# Mutating a minibinder against ribosomal protein uL10

Target, bacterial large ribosomal subunit protein uL10: MPTPEKARQIEEISDILRTASVAILTDYRGLNVAELTAFRRRLQEHQANLRVVKNTLTRIAAERTGNQVITPLLEGPTALVYTTADPVTAAKLAVEFARQSRILTIKGALLGGQLLAVADVEALATLPPREELLAKVVGGLQAPLYGLVSVLSGPIRGLLYVLQARVRQLEGEGAAEAA

Starting binder: DEDDEFSDEDKEEYLKEAKSLLRIAKILANYYKKKAESEDDKKVIEILEEYMDLFREFIDELD

Modelled complex:
């Protein structure tokens, strides 16, 4: 039976894994206290949080919540970047900080019971946040495509510009017929 | 055709990125389907499904 303190920590981590829209696993080795504090504050400004966790307790929490898929990522020091709000925002902040610090590394993430590799977290970070997606619905179907082009990497964005030009040509012809 | 404008290495990078975006859009859509009861969640799901269609077309064009 774990001590009362360990049992409390396991339950707290279990609550995070159960309720978070995304929990991003990071290695924070090499960050100083000032950097980690600044990162935590930035996350908190965006309804996200940072929590350093013990891997042994986190493995137990993952087992209790049916999230054992993250167990291979629990090697070396682990901090969770997590939110109950928009998972895209949390991913953007974690990826941005990893790039800026060049010290923080992303190990992967848990989203909706699915294991995300590093490339998946980076892709998640490129999508529009929920609020931006909803704003584009008010503007119609074409607005989501234009919004997507603005957030994509340069090479894919170039190809999408070509496809969007063809879509606009076809929509012009279709709109005339529908009128 | 546009195949001659991209190197094989560029196509590989584009495919990897597009496949990751497709996978993430699926995961997000499923998350909102499981979580969701609001009308806004349904709208987000529809947009994510449109992005999935776009990413599939992009992959098919390159592959």
């Amino acid at each position: 039976m774990p001590t009362p303190e360990k049992a409390r920590q396991i339950e707290e981590i279990s609550d995070i894994l159960r309720t978070a829209s995304v929990a991003i696993l990071t290695d924070y080795r090499g960050l100083n206290v000032a950097e980690l504090t600044a990162f935590r504050r930035r996350l908190q400004e965006h309804q996200a949080n940072l929590r350093v966790v013990k891997n042994t307790l986190t493995r137990i929490a993952a087992e209790r919540t049916g999230n054992q898929v993250i167990t291979p990522l629990l090697e070396g020091p682990t901090a969770l970047v997590y939110t109950t709000a928009d998972p895209v925002t949390a991913a953007k902040l974690a990826v941005e900080f990893a790039r800026q610090s060049r010290i923080l590394t992303i190990k992967g993430a848990l989203l909706g019971g699915q294991l995300l590799a590093v490339a998946d977290v980076e892709a998640l970070a490129t999508l529009p946040p929920r609020e931006e997606l909803l704003a584009k619905v008010v503007g119609g179907l074409q607005a989501p495509l234009y919004g997507l082009v603005s957030v994509l990497s340069g090479p894919i964005r170039g190809l999408l510009y070509v496809l969007q030009a063809r879509v606009r040509q076809l929509e012009g012809e279709g709109a005339a017929e529908a009128a | 055709d546009e195949d001659d404008e991209f190197s094989d290495e560029d196509k590989e990078e584009y495919l990897k990125e597009a496949k990751s975006l497709l996978r993430i859009a699926k995961i997000l859509a499923n998350y909102y389907k499981k979580k969701a009861e609001s009308e806004d969640d349904k709208k987000v799901i529809e947009i994510l499904e449109e992005y999935m269609d776009l990413f599939r077309e992009f992959i098919d064009e390159l592959d």

The binder laid two helices against a largely hydrophobic site. Helix 1 touched target residues including Ser21, Leu111, Leu116 and Asp120, while helix 2 met Arg130, Leu133, Leu134 and Leu148. Throughout, Ser21 and all residues numbered above 63 are the target's, and the rest are the binder's.

All structures and binding changes were computed, not measured in the laboratory. Each step mutated the best design so far, called the parent, which only an improved variant replaced.

## E17G + Y51L

Glu17 in helix 1 touched Ile156. Tyr51 in helix 2 contacted Pro128, Leu133, Pro144 and Leu148, and hydrogen-bonded to the Pro144 backbone. Following these mutations, predicted binding improved, and the variant became the parent. Gly17 had no stable contact and Leu51 only grazed the target, but Leu48 now met Leu133. These contacts did not readily explain the gain.

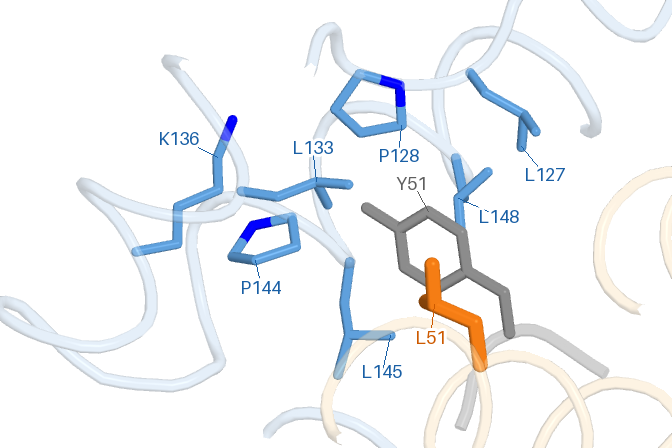
Y51L near Pro128, Leu133 and Leu148, with the old side chain gray, the new one orange and target residues blue. Each close-up shows one of several predicted models, with close polar atoms joined by dashes; a bond that most other predictions lack is treated as absent in the text.

## E5L + L28A

Glu5, in a loop, had no stable contact, while Leu28 in helix 1 brushed Pro87, Val88, Leu111, Leu124 and Leu127. Set against the parent, the variant was a far weaker predicted binder. It could not be placed reliably, perhaps because alanine left a hydrophobic space unfilled.

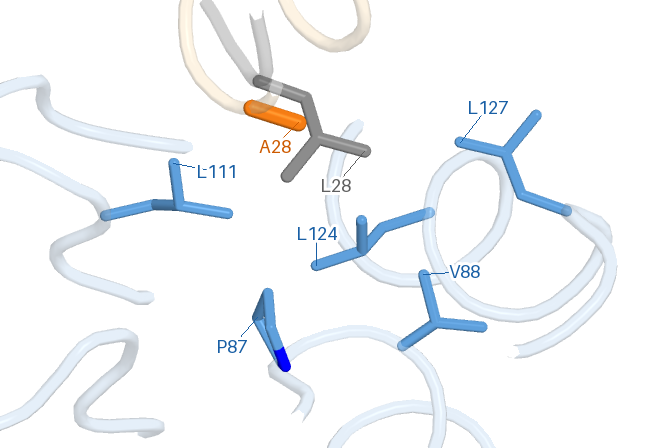
L28A among Pro87, Val88, Leu111, Leu124 and Leu127.

## Y32N + L48M

Tyr32 in helix 1 grazed Asp86, Pro87 and Arg130, and Leu48 in helix 2 rested on Leu133. The pair brought a large loss of predicted affinity. No dependable pose emerged, and either the missing ring or the more flexible methionine could have loosened the packing.

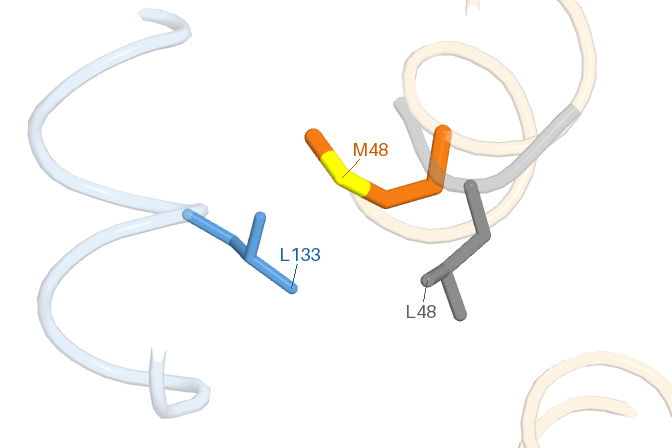
L48M beside Leu133, overlaid on the parent's pose.

## D10T + D41A

Asp10 in helix 1 lightly touched Ile156, and Asp41 in helix 2 formed a salt bridge with Arg130. On evaluation, the variant was predicted to bind far more weakly. Its placement was uncertain, plausibly because alanine offered Arg130 no polar partner.

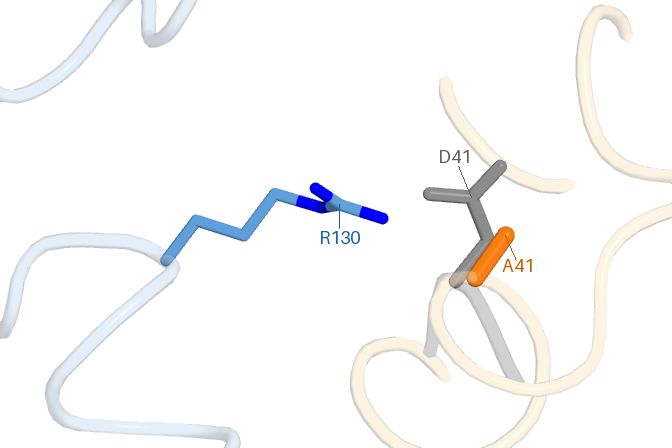
D41A beside Arg130.

## R23L + L28W

In helix 1, Arg23 formed a salt bridge with Asp120, and Leu28 bordered the hydrophobic patch around Leu124. After these mutations, the target was expected to be bound far less well. No reliable pose was found. Leucine could not keep the salt bridge, and tryptophan may have crowded the patch.

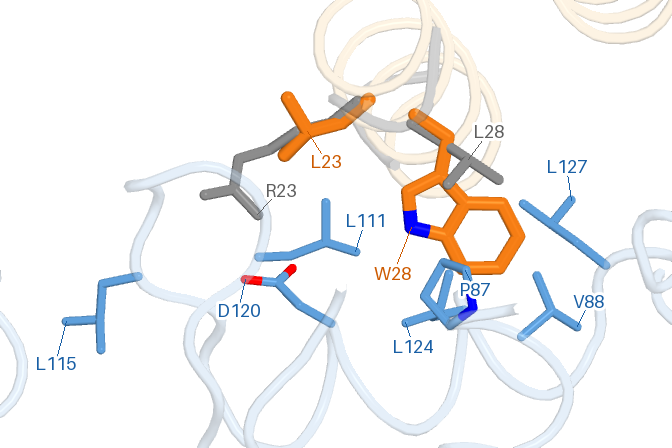
R23L + L28W near Asp120 and Leu124, overlaid on the parent's pose.

## I24K + L54E

Ile24 in helix 1 lay against Leu116, Asp120 and Leu124, and Leu54 in helix 2 against Leu145, Leu163 and Arg166. Compared with the parent, this was a much weaker predicted binder. It had no convincing pose, probably because burying charges beside leucines cost more than pairing with Asp120 or Arg166 could repay.

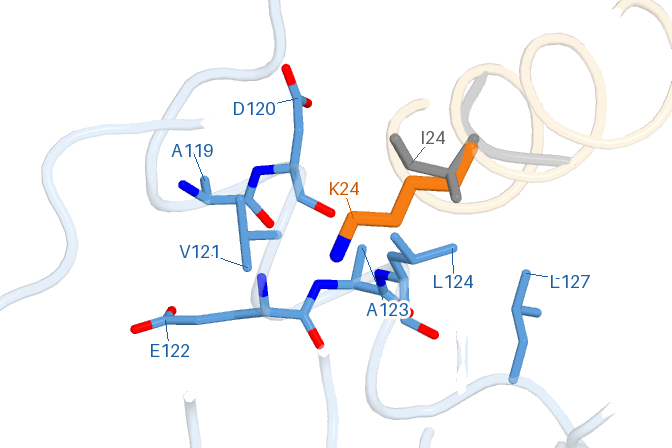
I24K near Asp120 and Leu124, overlaid on the parent's pose.

## S20I + L54V

Ser20 in helix 1 grazed Ala123, and Leu54 still met Leu145, Leu163 and Arg166. The pair gave a gain in predicted affinity and was carried forward. Ile20 settled against Ala119, while Val54 kept Leu145. The added nonpolar contact may have helped, although neither mutation was tested alone.

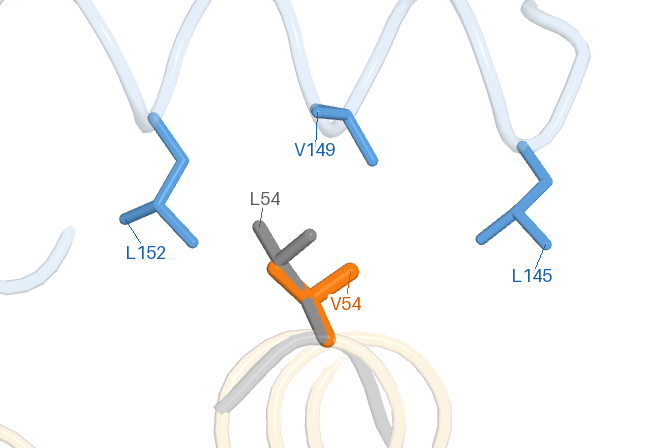
L54V near Leu145, with the old binder overlaid on the new pose.

## E2P + I24V

Glu2, in the N-terminal loop, had no lasting contact, whereas Ile24 touched Leu116, Asp120 and Leu124. When evaluated, the variant was predicted to bind more strongly, and it became the parent. Pro2 found no partner, Val24 retained Asp120 and Leu124, and Ile27 took over Leu116. The smaller valine may have let its neighbor settle closer.

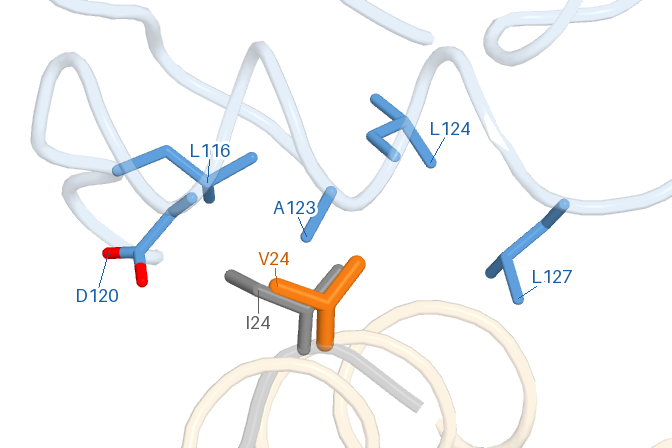
I24V near Leu116, Asp120 and Leu124.

## Y31T + E57P

Tyr31 in helix 1 rested on target Ser21 and Leu111, while Glu57 in helix 2 had no stable contact. Following these mutations, predicted binding was far worse. Thr31 kept both partners and added Gly112, but the binder shifted and Phe58 lost Leu159. Proline, lacking a backbone amide hydrogen, may have distorted helix 2.

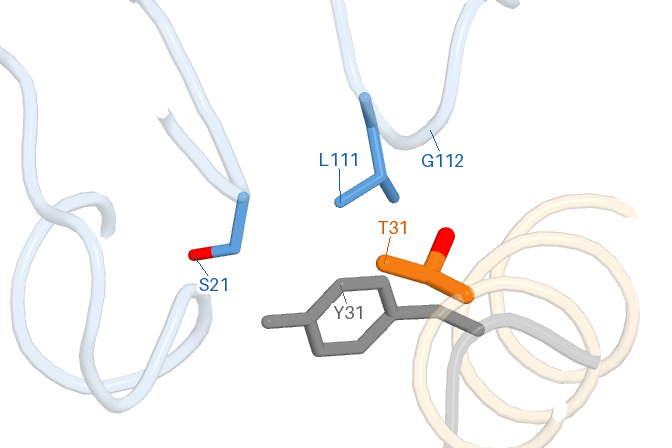
Y31T beside target Ser21, Leu111 and Gly112.

## D40Q + L51F

In helix 2, Asp40 touched Leu134, and Leu51 grazed Pro128 and Leu133. Set against the parent, the variant was a far weaker predicted binder. Gln40 kept Leu134, and Phe51 contacted Pro128, Leu133, Pro144 and Leu148. The fuller packing left the loss unexplained.

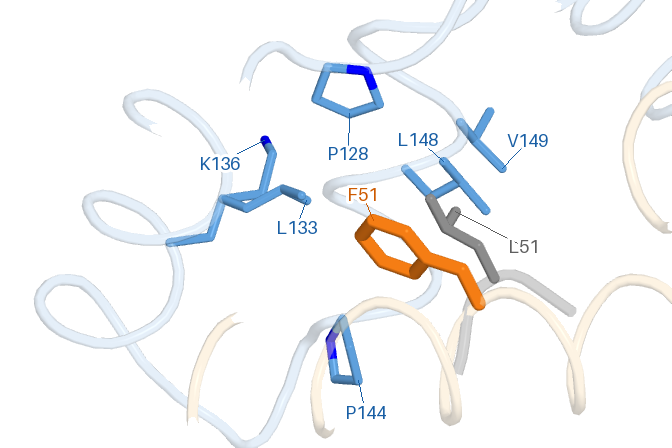
L51F among Pro128, Leu133, Pro144 and Leu148.

## F6W + L48F

The loop residue Phe6 touched Val162, and Leu48 lay on Leu133. Enlarging both caused a large drop in predicted affinity. Trp6 lost its contact, although Phe48 kept Leu133 and Tyr32 engaged Asp86 and Arg130. The detached loop or a poor fit at position 48 may have outweighed those additions.

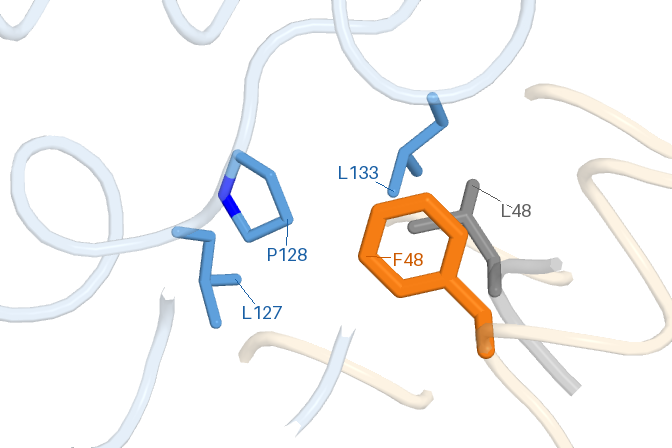
L48F near Leu127, Pro128 and Leu133.

## I20W + F55Y

Ile20 contacted Ala119, and Phe55 in helix 2 contacted Leu127. On evaluation, the variant was expected to bind much more weakly. Trp20 added Asp120 and Tyr55 added Leu148, but Phe58 lost Leu163. The extra bulk possibly disturbed the seating of the helices.

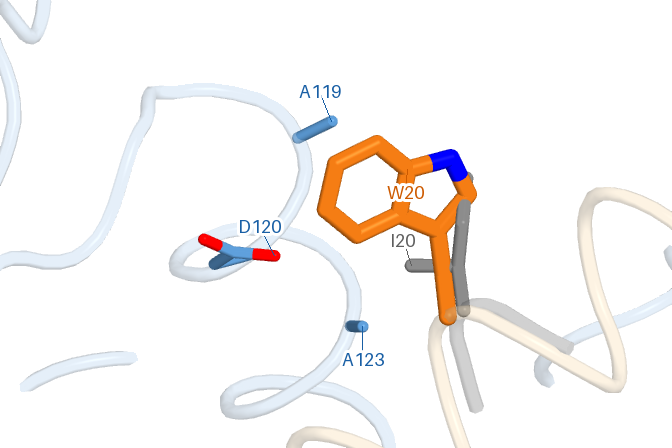
I20W beside Ala119, Asp120 and Ala123.

## D41N + L51Y

Asp41 held its salt bridge with Arg130, and Leu51 only brushed Pro128 and Leu133. After these mutations, the target was predicted to be bound better, and both were kept. Asn41 hydrogen-bonded to Arg130, suggesting that a neutral partner sufficed. The restored Tyr51 met Pro128, Lys136 and Leu141, and Lys43 bonded to the Leu134 backbone. Tyrosine's value therefore seemed to depend on its surroundings.

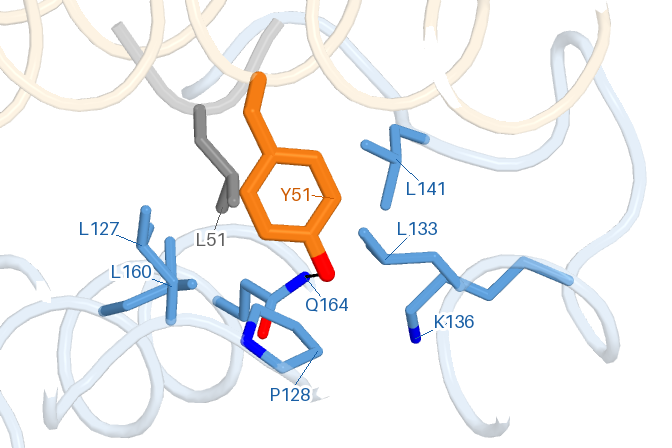
L51Y near Pro128, Lys136 and Leu141.

## D10Y + N41Q

Asp10 now had no stable contact, and Asn41 hydrogen-bonded to Arg130. The pair produced a large loss of predicted affinity. The binder could not be positioned reliably. Glutamine may have been too long, but, as with D41A, a mutation of Asp10 could equally have been responsible.

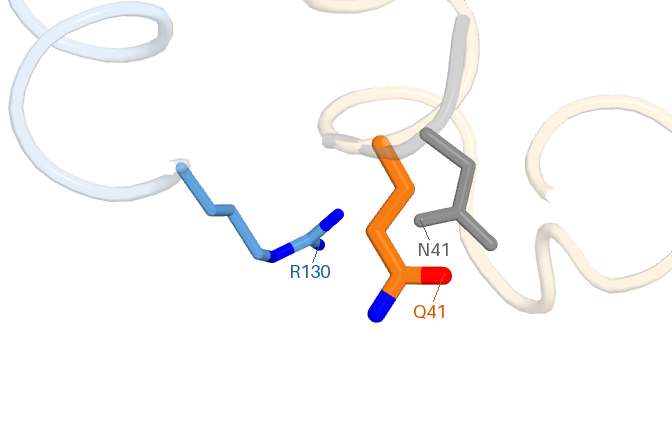
N41Q beside Arg130, overlaid on the parent's pose.

## F55Y + F58A

In helix 2, Phe55 grazed Leu127, and Phe58 lay against Leu148 and Leu163. The variant was predicted to be roughly equivalent to the parent, which was retained. In a shifted pose, Tyr55 contacted Pro144 and Leu148 and hydrogen-bonded to the Pro144 backbone, perhaps offsetting the lost Phe58 ring. This tolerance of Tyr55 cast suspicion on tryptophan in I20W + F55Y.

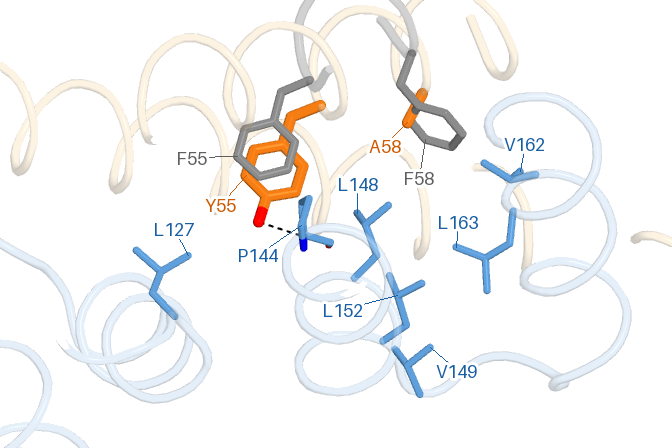
F55Y + F58A near Pro144, Leu148 and Leu163.

## A18R + Y31F

In helix 1, Ala18 lightly touched Leu159, and Tyr31 met target Ser21 and Leu111. Once evaluated, the variant was predicted to bind far more weakly. No trustworthy pose emerged. A long, charged arginine near Leu159 was a plausible cause, though the missing tyrosine hydroxyl could also have mattered.

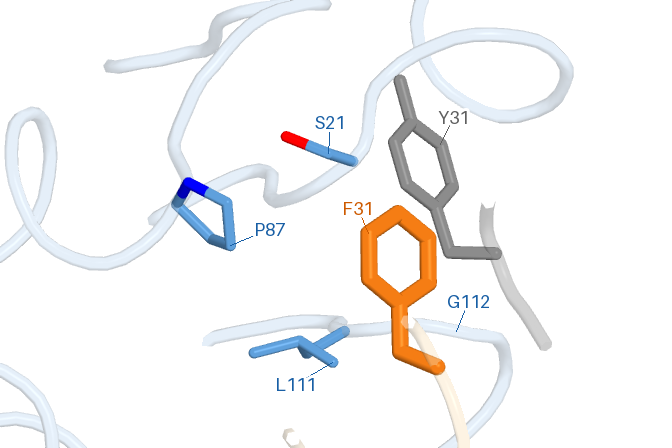
Y31F near target Ser21, Pro87 and Leu111.

## I27N + K43S

Ile27 in helix 1 contacted Leu111, Gln114 and Leu116. Lys43 in helix 2 lay along Leu134 and Val138 and hydrogen-bonded to the backbone of Leu134 and Lys136. Following these mutations, predicted binding was much worse. Asn27 only skimmed the same partners, and Ser43 touched Val137 instead. Asparagine was probably too polar for the leucines, and serine too short to reach the backbone.

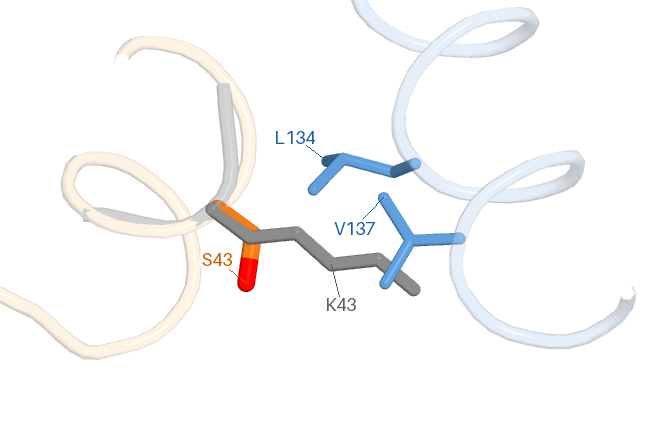
K43S near Leu134 and Val137, with the old binder overlaid on the new pose.

## L21I + Y51I

Binder Leu21 in helix 1 touched Ala123, and Tyr51 met Pro128, Lys136 and Leu141. Against the parent, the variant was a weaker predicted binder. The pose moved, Ile21 met Leu148, Ile51 merely grazed Leu133, and Lys43 lost its backbone bonds. A looser hold on the target loop around Lys136 was a likely reason.

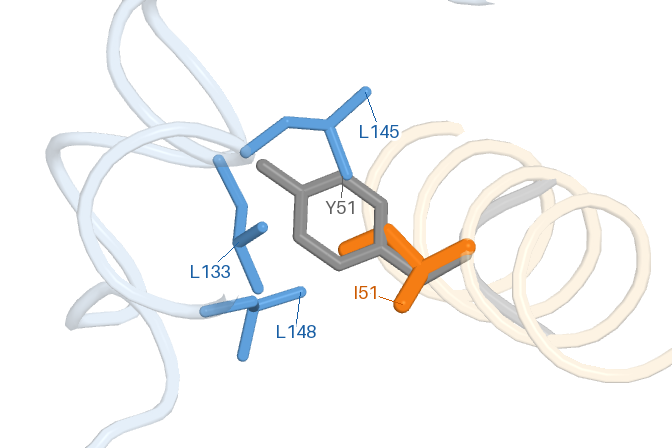
Y51I near Leu133, with the old binder overlaid on the new pose.

## The final design and what uL10 favors

The best design carried E2P + E17G + S20I + I24V + D41N + L54V. It was predicted to bind far better than the starting binder, through a confidently modelled interface.

Final sequence: DPDDEFSDEDKEEYLKGAKILLRVAKILANYYKKKAESEDNKKVIEILEEYMDVFREFIDELD

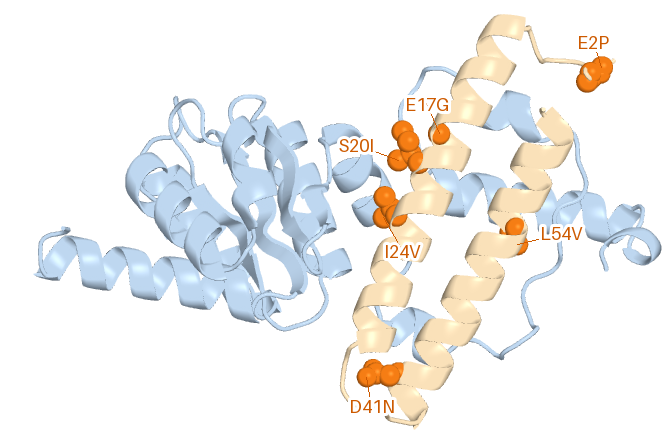
The final complex, with the target pale blue, the binder pale orange and side chains that differ from the start as orange spheres.

Because mutations came in pairs, the preferences of single positions remained inferences. On helix 1, the predictions favored medium-sized aliphatic residues at 20, 21, 24, 27 and 28, facing the target surface from Leu111 to Leu124. Arg23 paired with Asp120, while Tyr31 and Tyr32 covered Leu111 and Arg130.

On helix 2, they favored a short polar partner for Arg130 at 41, a long hydrogen-bond donor at 43, and aliphatic residues at 44, 47, 48 and 54. Tyr51, in the company of Asn41, reached the loop from Lys136 to Leu141, where Glu50 also bonded to the Gly139 backbone. Phe58 appeared dispensable when position 55 was tyrosine.

The predictions disfavored variants with new charges at 18, 24 or 54, large rings at 20, 28 or 48, polar or very small residues at 27 or 28, or proline within helix 2. Extra contacts alone did not ensure better predicted binding.